# Editing a nanobody against Alteribacter thioredoxin

Our target is thioredoxin from Alteribacter: MIECSNEENLIKGIEQNKAIVYFYTPMCGTCALANRFLEMTEPLVEENITIYKSNIAFFPTISRAFKVESVPCAVFIEDGKPVEKMYAFQSVTNVYEQIRLFSNRRDTS

Our starting binder is a nanobody: EVQLQASGGGLVQAGGSLRLSCAASRSSPQAIVMGWYRQAPGKQRELVASITLLGKTNYPDSVKGRFAISRDNAENTVYLQMNSLKPEDTAVYYCNTPASARRGFWGQGTQVTVSS

Folding the sequences together gives this model.
């Protein structure tokens, strides 16, 4: 996962690319578990999908625009728009399944 | 997929101004980049302004200094202020995202006609 600490840099990373933005806060137990699940699944993710790790405190504009209500939250980005959000990570299996479904989405053109 | 619909066009004399708007539902997540495009009869559609969620703008030289894009993130609305209009600015104007534009998804747009 790529740690991102700047809103402008996150915008550049996700504006034209298929991506996942994982929002967290430090000292959050459920965020630590969600981070572990994402680390375990990342080797299985297609190379065209980048996972960003973002401390939500540095992303007030983007998190508000994406309607992020709580952390941990994974926001699935396609074509410069959030297409899905995940708050309940539940298990490594569930996280993998959600990423696999997202990676199999086709571009419409 | 709901196409974005531009509004605010009309007939204006050369040197005049118009303000276009394009609103999406406030309940929809905001697009990371929004753009204004135009197409004159017999010409290709071209980008005339873009703005990021953080407010960074970009313009081609043909309109730089005359056109200003802005957005209201709370209202999920993007605007195009067009000043010092020329007959060459006559076109149908569209709002879109870069991704939707690349895929060929367009609303009807709004006609801007600049008389000499």
């Amino acid at each position: 996962m790529i740690e991102c600490s700047n809103e402008e840099n996150l915008i550049k990373g996700i504006e034209q690319n298929k991506a996942i933005v994982y929002f967290y806060t430090p000292m959050c137990g459920t965020c630590a578990l969600a981070n572990r699940f994402l680390e375990m699944t990342e080797p299985l993710v297609e190379e065209n999908i980048t996972i960003y790790k973002s401390n939500i405190a540095f992303f007030p504009t983007i998190s508000r625009a994406f309607k992020v209500e709580s952390v941990p939250c994974a926001v699935f980005i396609e074509d410069g728009k959030p297409v899905e959000k995940m708050y309940a990570f539940q298990s490594v299996t569930n996280v993998y399944e959600q990423i696999r479904l997202f990676s199999n989405r086709r571009d419409t053109s | 997929e709901v196409q974005l619909q531009a509004s605010g066009g009309g007939l204006v004399q050369a040197g005049g101004s118009l303000r276009l708007s394009c609103a999406a539902s406030r309940s929809s997540p905001q697009a990371i980049v929004m753009g204004w495009y135009r197409q004159a009869p017999g010409k290709q559609r071209e980008l005339v302004a873009s703005i990021t969620l953080l407010g960074k703008t970009n313009y081609p030289d043909s309109v730089k200094g005359r056109f200003a894009i802005s957005r209201d993130n709370a209202e999920n609305t993007v605007y195009l202020q067009m000043n010092s209009l020329k007959p060459e600015d006559t076109a149908v104007y569209y709002c879109n995202t870069p991704a939707s534009a690349r895929r060929g998804f367009w609303g009807q747009g709004t006609q801007v006609t600049v008389s000499s």

We number each chain sequentially, without an antibody scheme. The site on the target has a helical part, where Ile11, Ile14, Thr61, Ile62, Ala65 and Phe66 lie alongside Glu7, Glu8, Lys12 and Glu15. It also takes in a stretch of strand and loop from Glu78 to Lys85.

All the structures and binding outcomes we discuss are computer predictions, not measurements. Each trial edits the best design so far, which we call the current lead, and is compared with it.

## Trial 1: R26Y

We begin in the binder's CDR1, where Arg26, which only grazes target Lys67, becomes tyrosine. Predicted binding is essentially unchanged, so we keep the starting design. Tyrosine grazes the same lysine, and probably neither side chain contributes much.

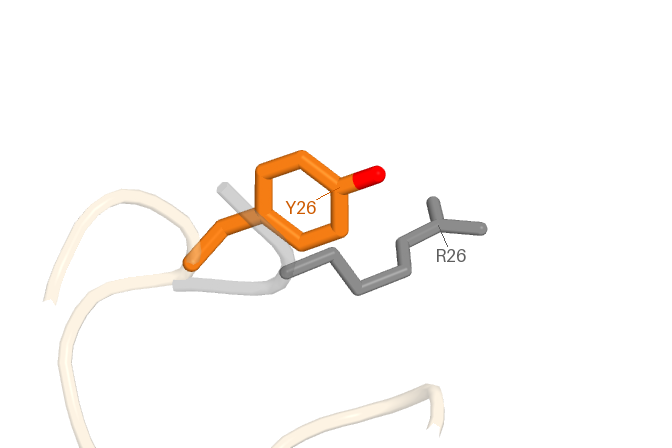
R26Y, with no target residue near enough to draw; close-ups show the old side chain in gray, the new in orange and target residues in blue. The close-ups each come from a single predicted structure, whose polar contacts are dashed; the discussion ignores those that don't recur across predictions.

## Trial 2: R103S

In CDR3, Arg103 forms salt bridges with target Asp79 and Asp107. Replacing it with serine gives a poorer predicted binder. Serine holds no lasting contact, which suggests that the charge pairing is useful.

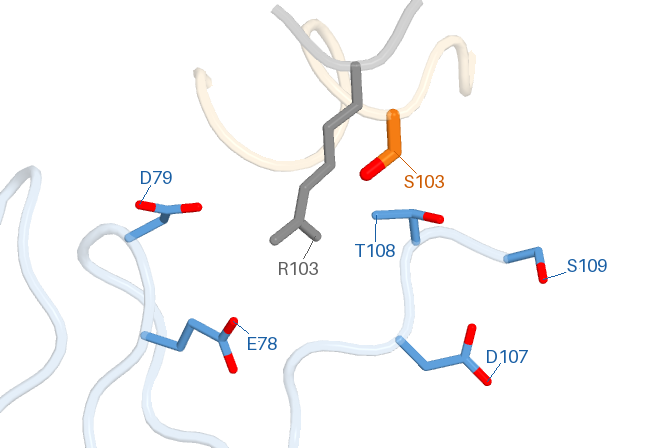
R103S beside target Glu78, Asp79 and Asp107.

## Trial 3: L54R

Leu54, in CDR2, rests against target Glu7, Glu8, Ile11 and Thr61. Arginine here is predicted to impair binding severely. The binder can no longer be placed reliably, so perhaps leucine's nonpolar fit matters more than matching the nearby negative charges.

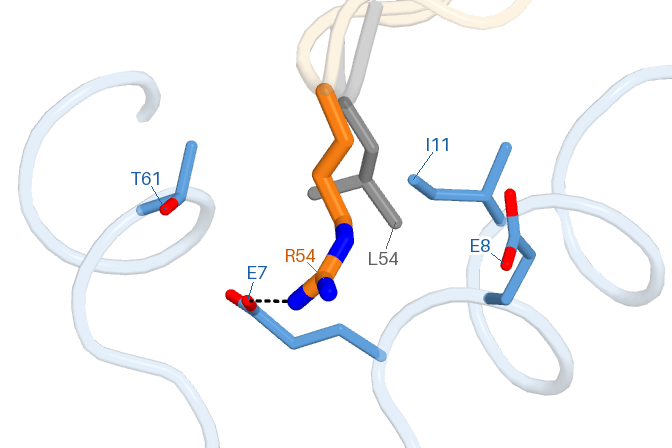
L54R beside target Glu7, Glu8, Ile11 and Thr61.

## Trial 4: R102K

Now CDR3's Arg102, just brushing target Asp79, becomes lysine. The calculation has no real preference, and the current lead stays. Lysine brushes target Gln16 instead, apparently exchanging one marginal contact for another.

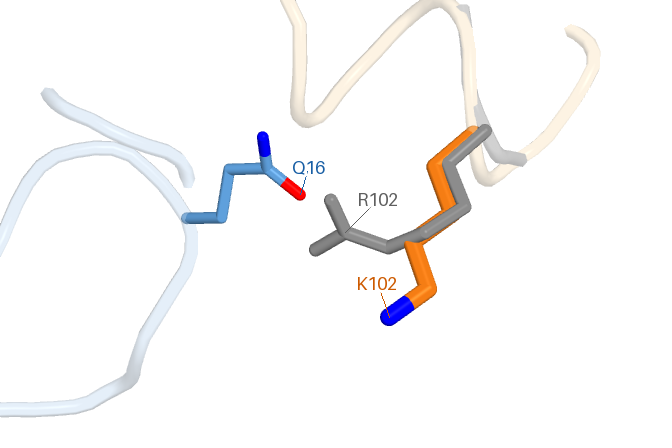
R102K near target Gln16, with the old binder laid onto the new pose.

## Trial 5: L53V + R103H

Valine replaces CDR2's Leu53, which lies against target Ala65, while histidine replaces Arg103, the partner of target Asp79 and Asp107. The pair is disfavored by the calculation. No dependable pose emerges, and this trial alone cannot divide the blame.

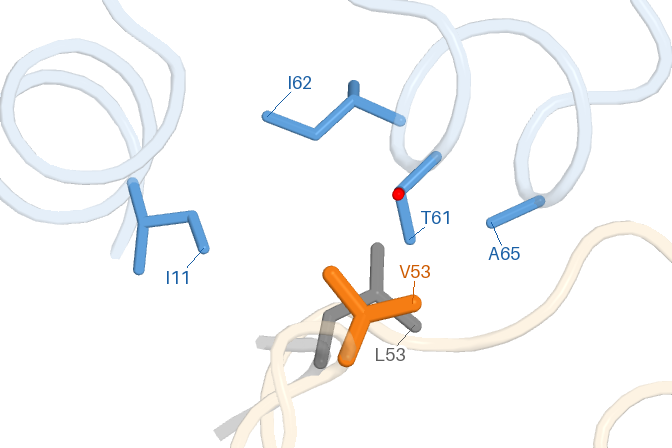
L53V beside target Ile11, Thr61, Ile62 and Ala65.

## Trial 6: L53E

Suppose binder Leu53, on target Ala65, becomes glutamate. We get a far poorer predicted binder, with no trustworthy placement. A charged group gives up water reluctantly, and this largely nonpolar patch probably offers little in return.

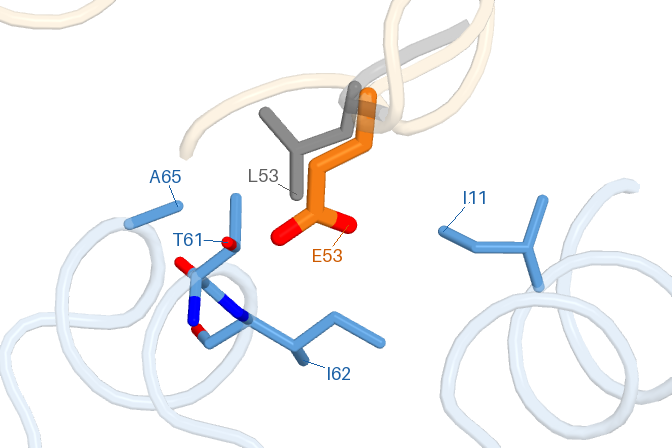
L53E laid onto the earlier pose, near target Ile11, Thr61, Ile62 and Ala65.

## Trial 7: A31I

Back in CDR1, Ala31 lightly touches target Gly80 and Lys81. Isoleucine in its place is predicted to diminish binding. It only skims Gly80, so the extra bulk buys no packing, although the contacts don't clearly explain the loss.

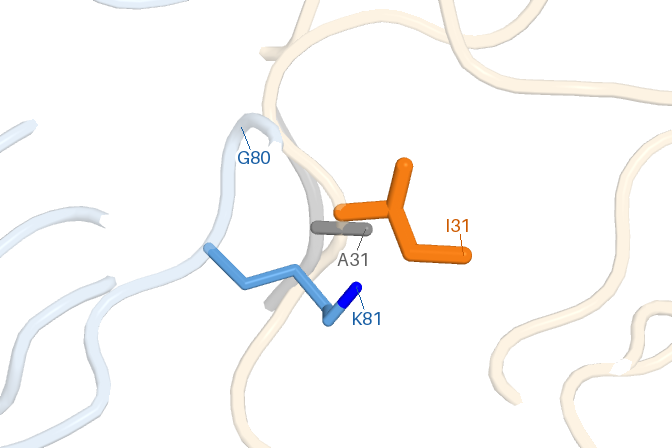
A31I beside target Gly80 and Lys81.

## Trial 8: Q30V + L54H

Here CDR1's Gln30, against target Ala65, becomes valine, and binder Leu54, against target Glu7, Glu8, Ile11 and Thr61, becomes histidine. The calculation strongly disfavors the combination and leaves the pose uncertain. Losing Leu54 is a plausible cause, given L54R, but neither edit is tested alone.

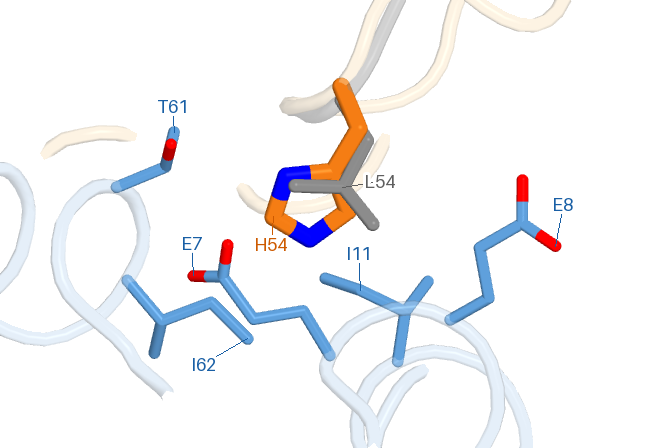
L54H laid onto the earlier pose, near target Glu7, Glu8, Ile11, Thr61 and Ile62.

## Trial 9: L53T

We return to binder Leu53, next to target Ala65, with threonine. This is predicted to diminish binding sharply, and no convincing pose results. Threonine is shorter and more polar, so it probably covers the helical surface poorly.

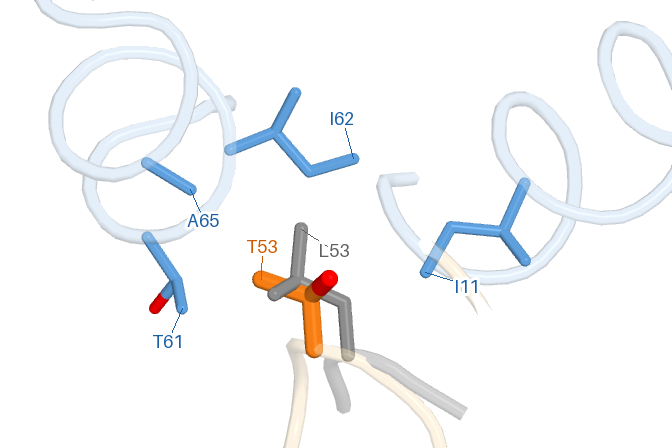
L53T beside target Ile11, Thr61, Ile62 and Ala65.

## Trial 10: F105A

Phe105, in CDR3, has no persistent target contact. Trimming it to alanine leaves predicted binding about level, and we don't adopt the edit. Alanine finds no partner either, and binder Arg103 now approaches target Arg106, a like charge, without evident cost.

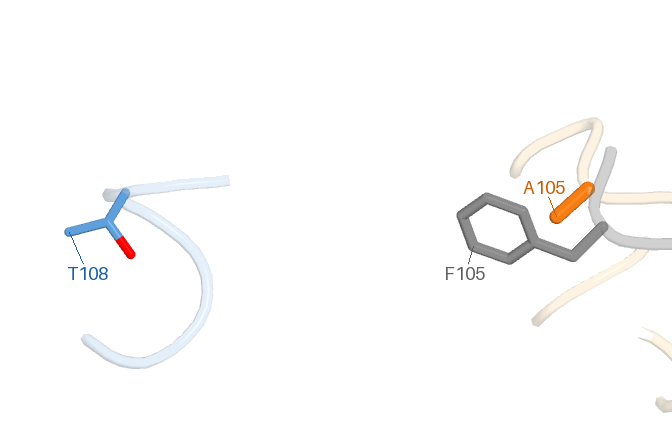
F105A near target Thr108.

## Trial 11: A99K

CDR3's Ala99, which sits against target Asp79, becomes lysine. The result is a poorer predicted binder. Lysine keeps that contact and forms a salt bridge with target Glu78, but also nears the positive target Arg105. Meanwhile, binder Ile32 loses target Glu15, and binder Thr52 loses target Ile11. These costs may outweigh the new bridge.

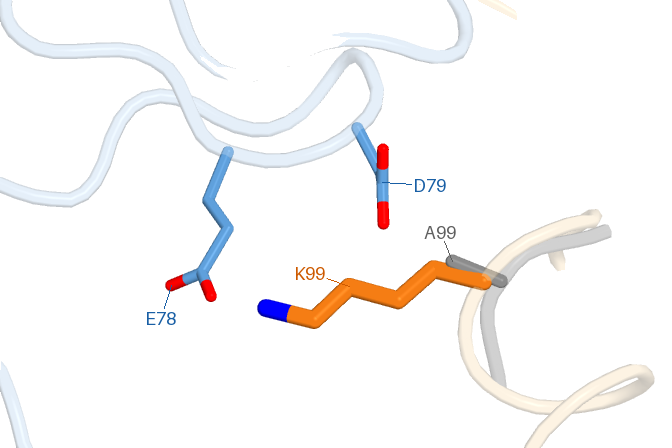
A99K beside target Glu78 and Asp79.

## Trial 12: L53V

Now valine alone replaces binder Leu53 at target Ala65. The edit is predicted to impair binding. Valine only skims target Ile11, Thr61, Ile62 and Ala65. Since glutamate and threonine fare worse still, we can infer that this position needs both reach and nonpolar character.

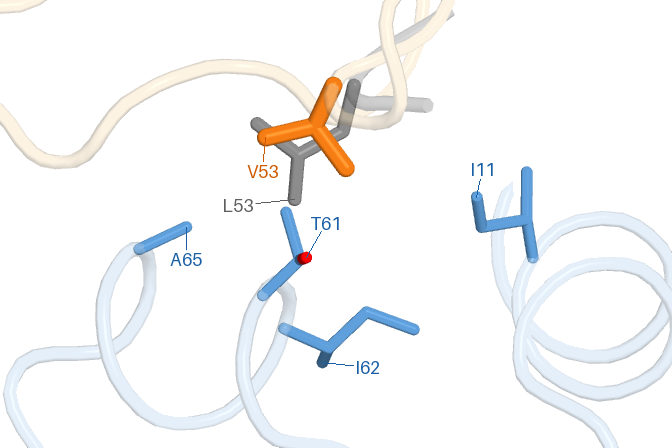
L53V near target Ile11, Thr61, Ile62 and Ala65.

## Trial 13: I32V

Ile32, in CDR1, nestles among target Ile11, Ile14, Glu15, Phe66 and Gly80, and shares a backbone hydrogen bond with that glycine. Shortening it to valine is predicted to improve binding, and this becomes the current lead. All those contacts survive, and binder Lys56 now leans on target Glu8. Perhaps the smaller side chain lets the loops settle more comfortably.

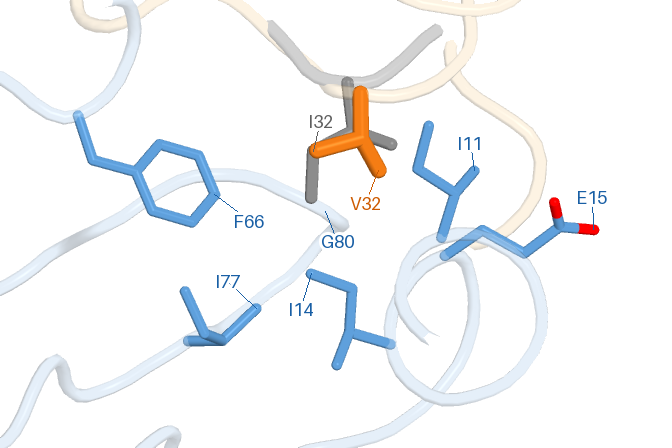
I32V among target Ile11, Ile14, Glu15, Phe66, Ile77 and Gly80.

## Trial 14: T52I

In CDR2, Thr52 contacts target Ile11. Isoleucine here makes a much poorer predicted binder. It still meets Ile11, but binder Lys56 loses its contact with target Glu8 and its proximity to target Lys12. Added nonpolar bulk may disturb the loop, though these changes hardly explain so large a drop.

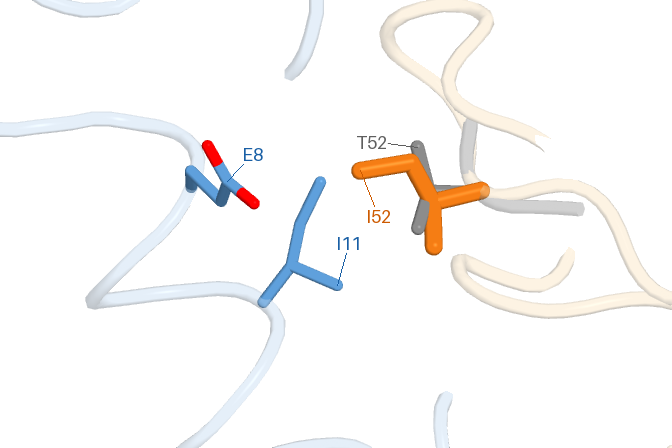
T52I beside target Glu8 and Ile11.

## Trial 15: S28G + A99L

CDR1's Ser28, with no stable target contact, becomes glycine, while binder Ala99, on target Asp79, becomes leucine. Together they are predicted to boost binding, and we carry both forward.

Leucine lies against target Gln16 and Asp79. Binder Thr97 and Ser100 gain hydrogen bonds to that aspartate, while binder Arg103 loses its salt bridge to it. The rearranged CDR3 contacts may explain the gain, but this trial cannot separate the edits.

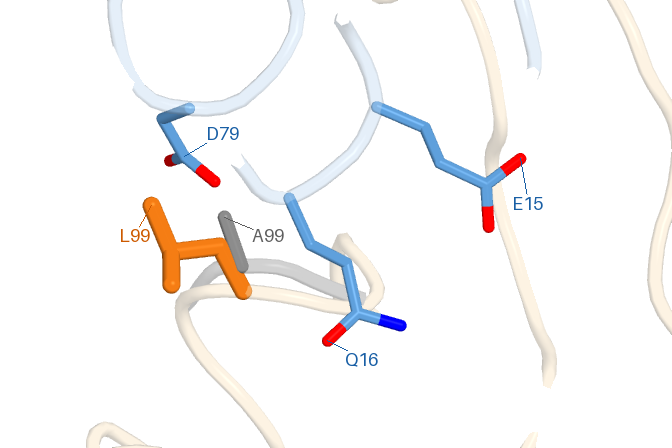
A99L beside target Glu15, Gln16 and Asp79.

## Trial 16: T52N

This time binder Thr52, against target Ile11, becomes asparagine. The edit is favored by the calculation and joins the current lead.

Asparagine keeps the Ile11 contact, and the changes appear elsewhere. Binder Arg26 gains a backbone hydrogen bond to target Lys67. Binder Pro29 meets target Phe66 and trades packing for a backbone hydrogen bond at target Lys81. However, binder Val32 loses target Ile14, and binder Lys56 loses a salt bridge with target Glu8. A small polar residue may permit better seating overall.

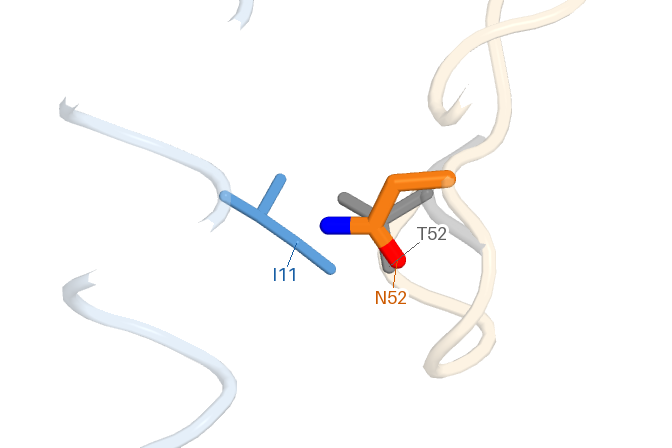
T52N beside target Ile11.

## Trial 17: P29M

Binder Pro29 now rests on target Phe66 and Pro82, with that hydrogen bond to Lys81. Changing it to methionine is predicted to impair binding greatly. Methionine touches target Lys67 and Pro82, but the Phe66 contact and the hydrogen bond disappear, even as binder Val32 regains target Ile14. Proline's rigid ring probably holds CDR1 in a suitable shape.

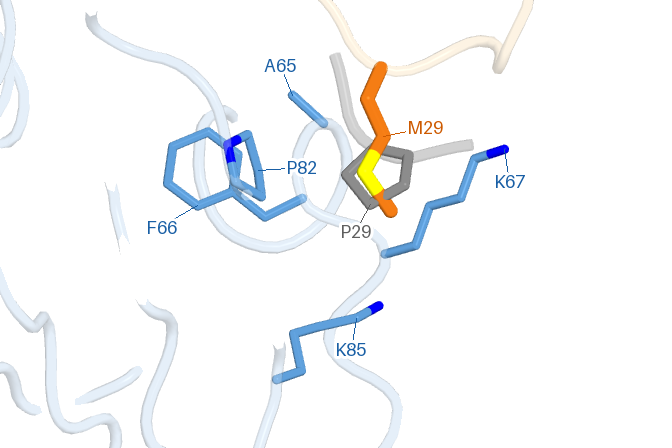
P29M among target Ala65, Phe66, Lys67, Pro82 and Lys85.

## Trial 18: L99A

In the current lead, Leu99 covers target Glu78, Asp79 and Lys81. Restoring alanine gives a poorer predicted binder, so leucine stays. Alanine scarcely reaches those residues, and binder Pro29 loses its hydrogen bond to target Lys81. This isolates a contribution from leucine in this design, probably through packing against the carbon portions of charged side chains.

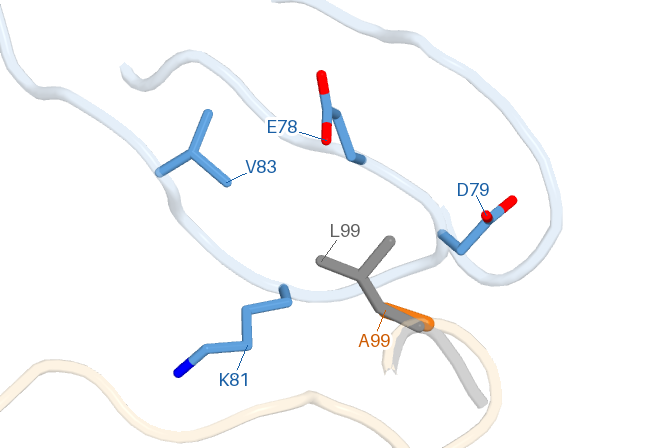
L99A beside target Glu78, Asp79, Lys81 and Val83.

## S28G + I32V + T52N + A99L

Our best design overall carries these edits and is a far better predicted binder than the start, with a confidently modelled interface.

Here is its sequence: EVQLQASGGGLVQAGGSLRLSCAASRSGPQAVVMGWYRQAPGKQRELVASINLLGKTNYPDSVKGRFAISRDNAENTVYLQMNSLKPEDTAVYYCNTPLSARRGFWGQGTQVTVSS

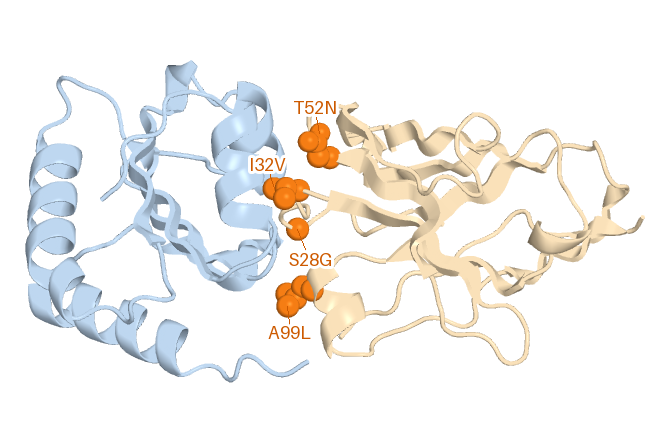
The whole final complex, with the target pale blue, the binder pale orange and side chains that differ from the start as orange spheres.

So what does this target want? On its helices, the predictions favor nonpolar side chains of the right size: leucines at binder positions 53 and 54, and valine over isoleucine at 32. At 52, they prefer polar asparagine, even beside target Ile11. They also favor proline at 29, in a CDR1 whose Gln30 and Val32 make backbone hydrogen bonds with target Ala65 and Gly80.

Around target Glu78 and Asp79, they favor leucine at binder position 99 and arginine at 103. In the final model, binder Arg103 pairs with Glu78, and binder Arg102 with Asp79. The edits tried at binder positions 26, 102 and 105 make little difference, and Gly28 is never tested alone.

Finally, the predictions argue against shortening or adding polarity at binder position 53, against isoleucine at 31 or 52, and against methionine at 29. They also discourage putting a positive charge at 54 or 99 simply because the target has acidic residues nearby.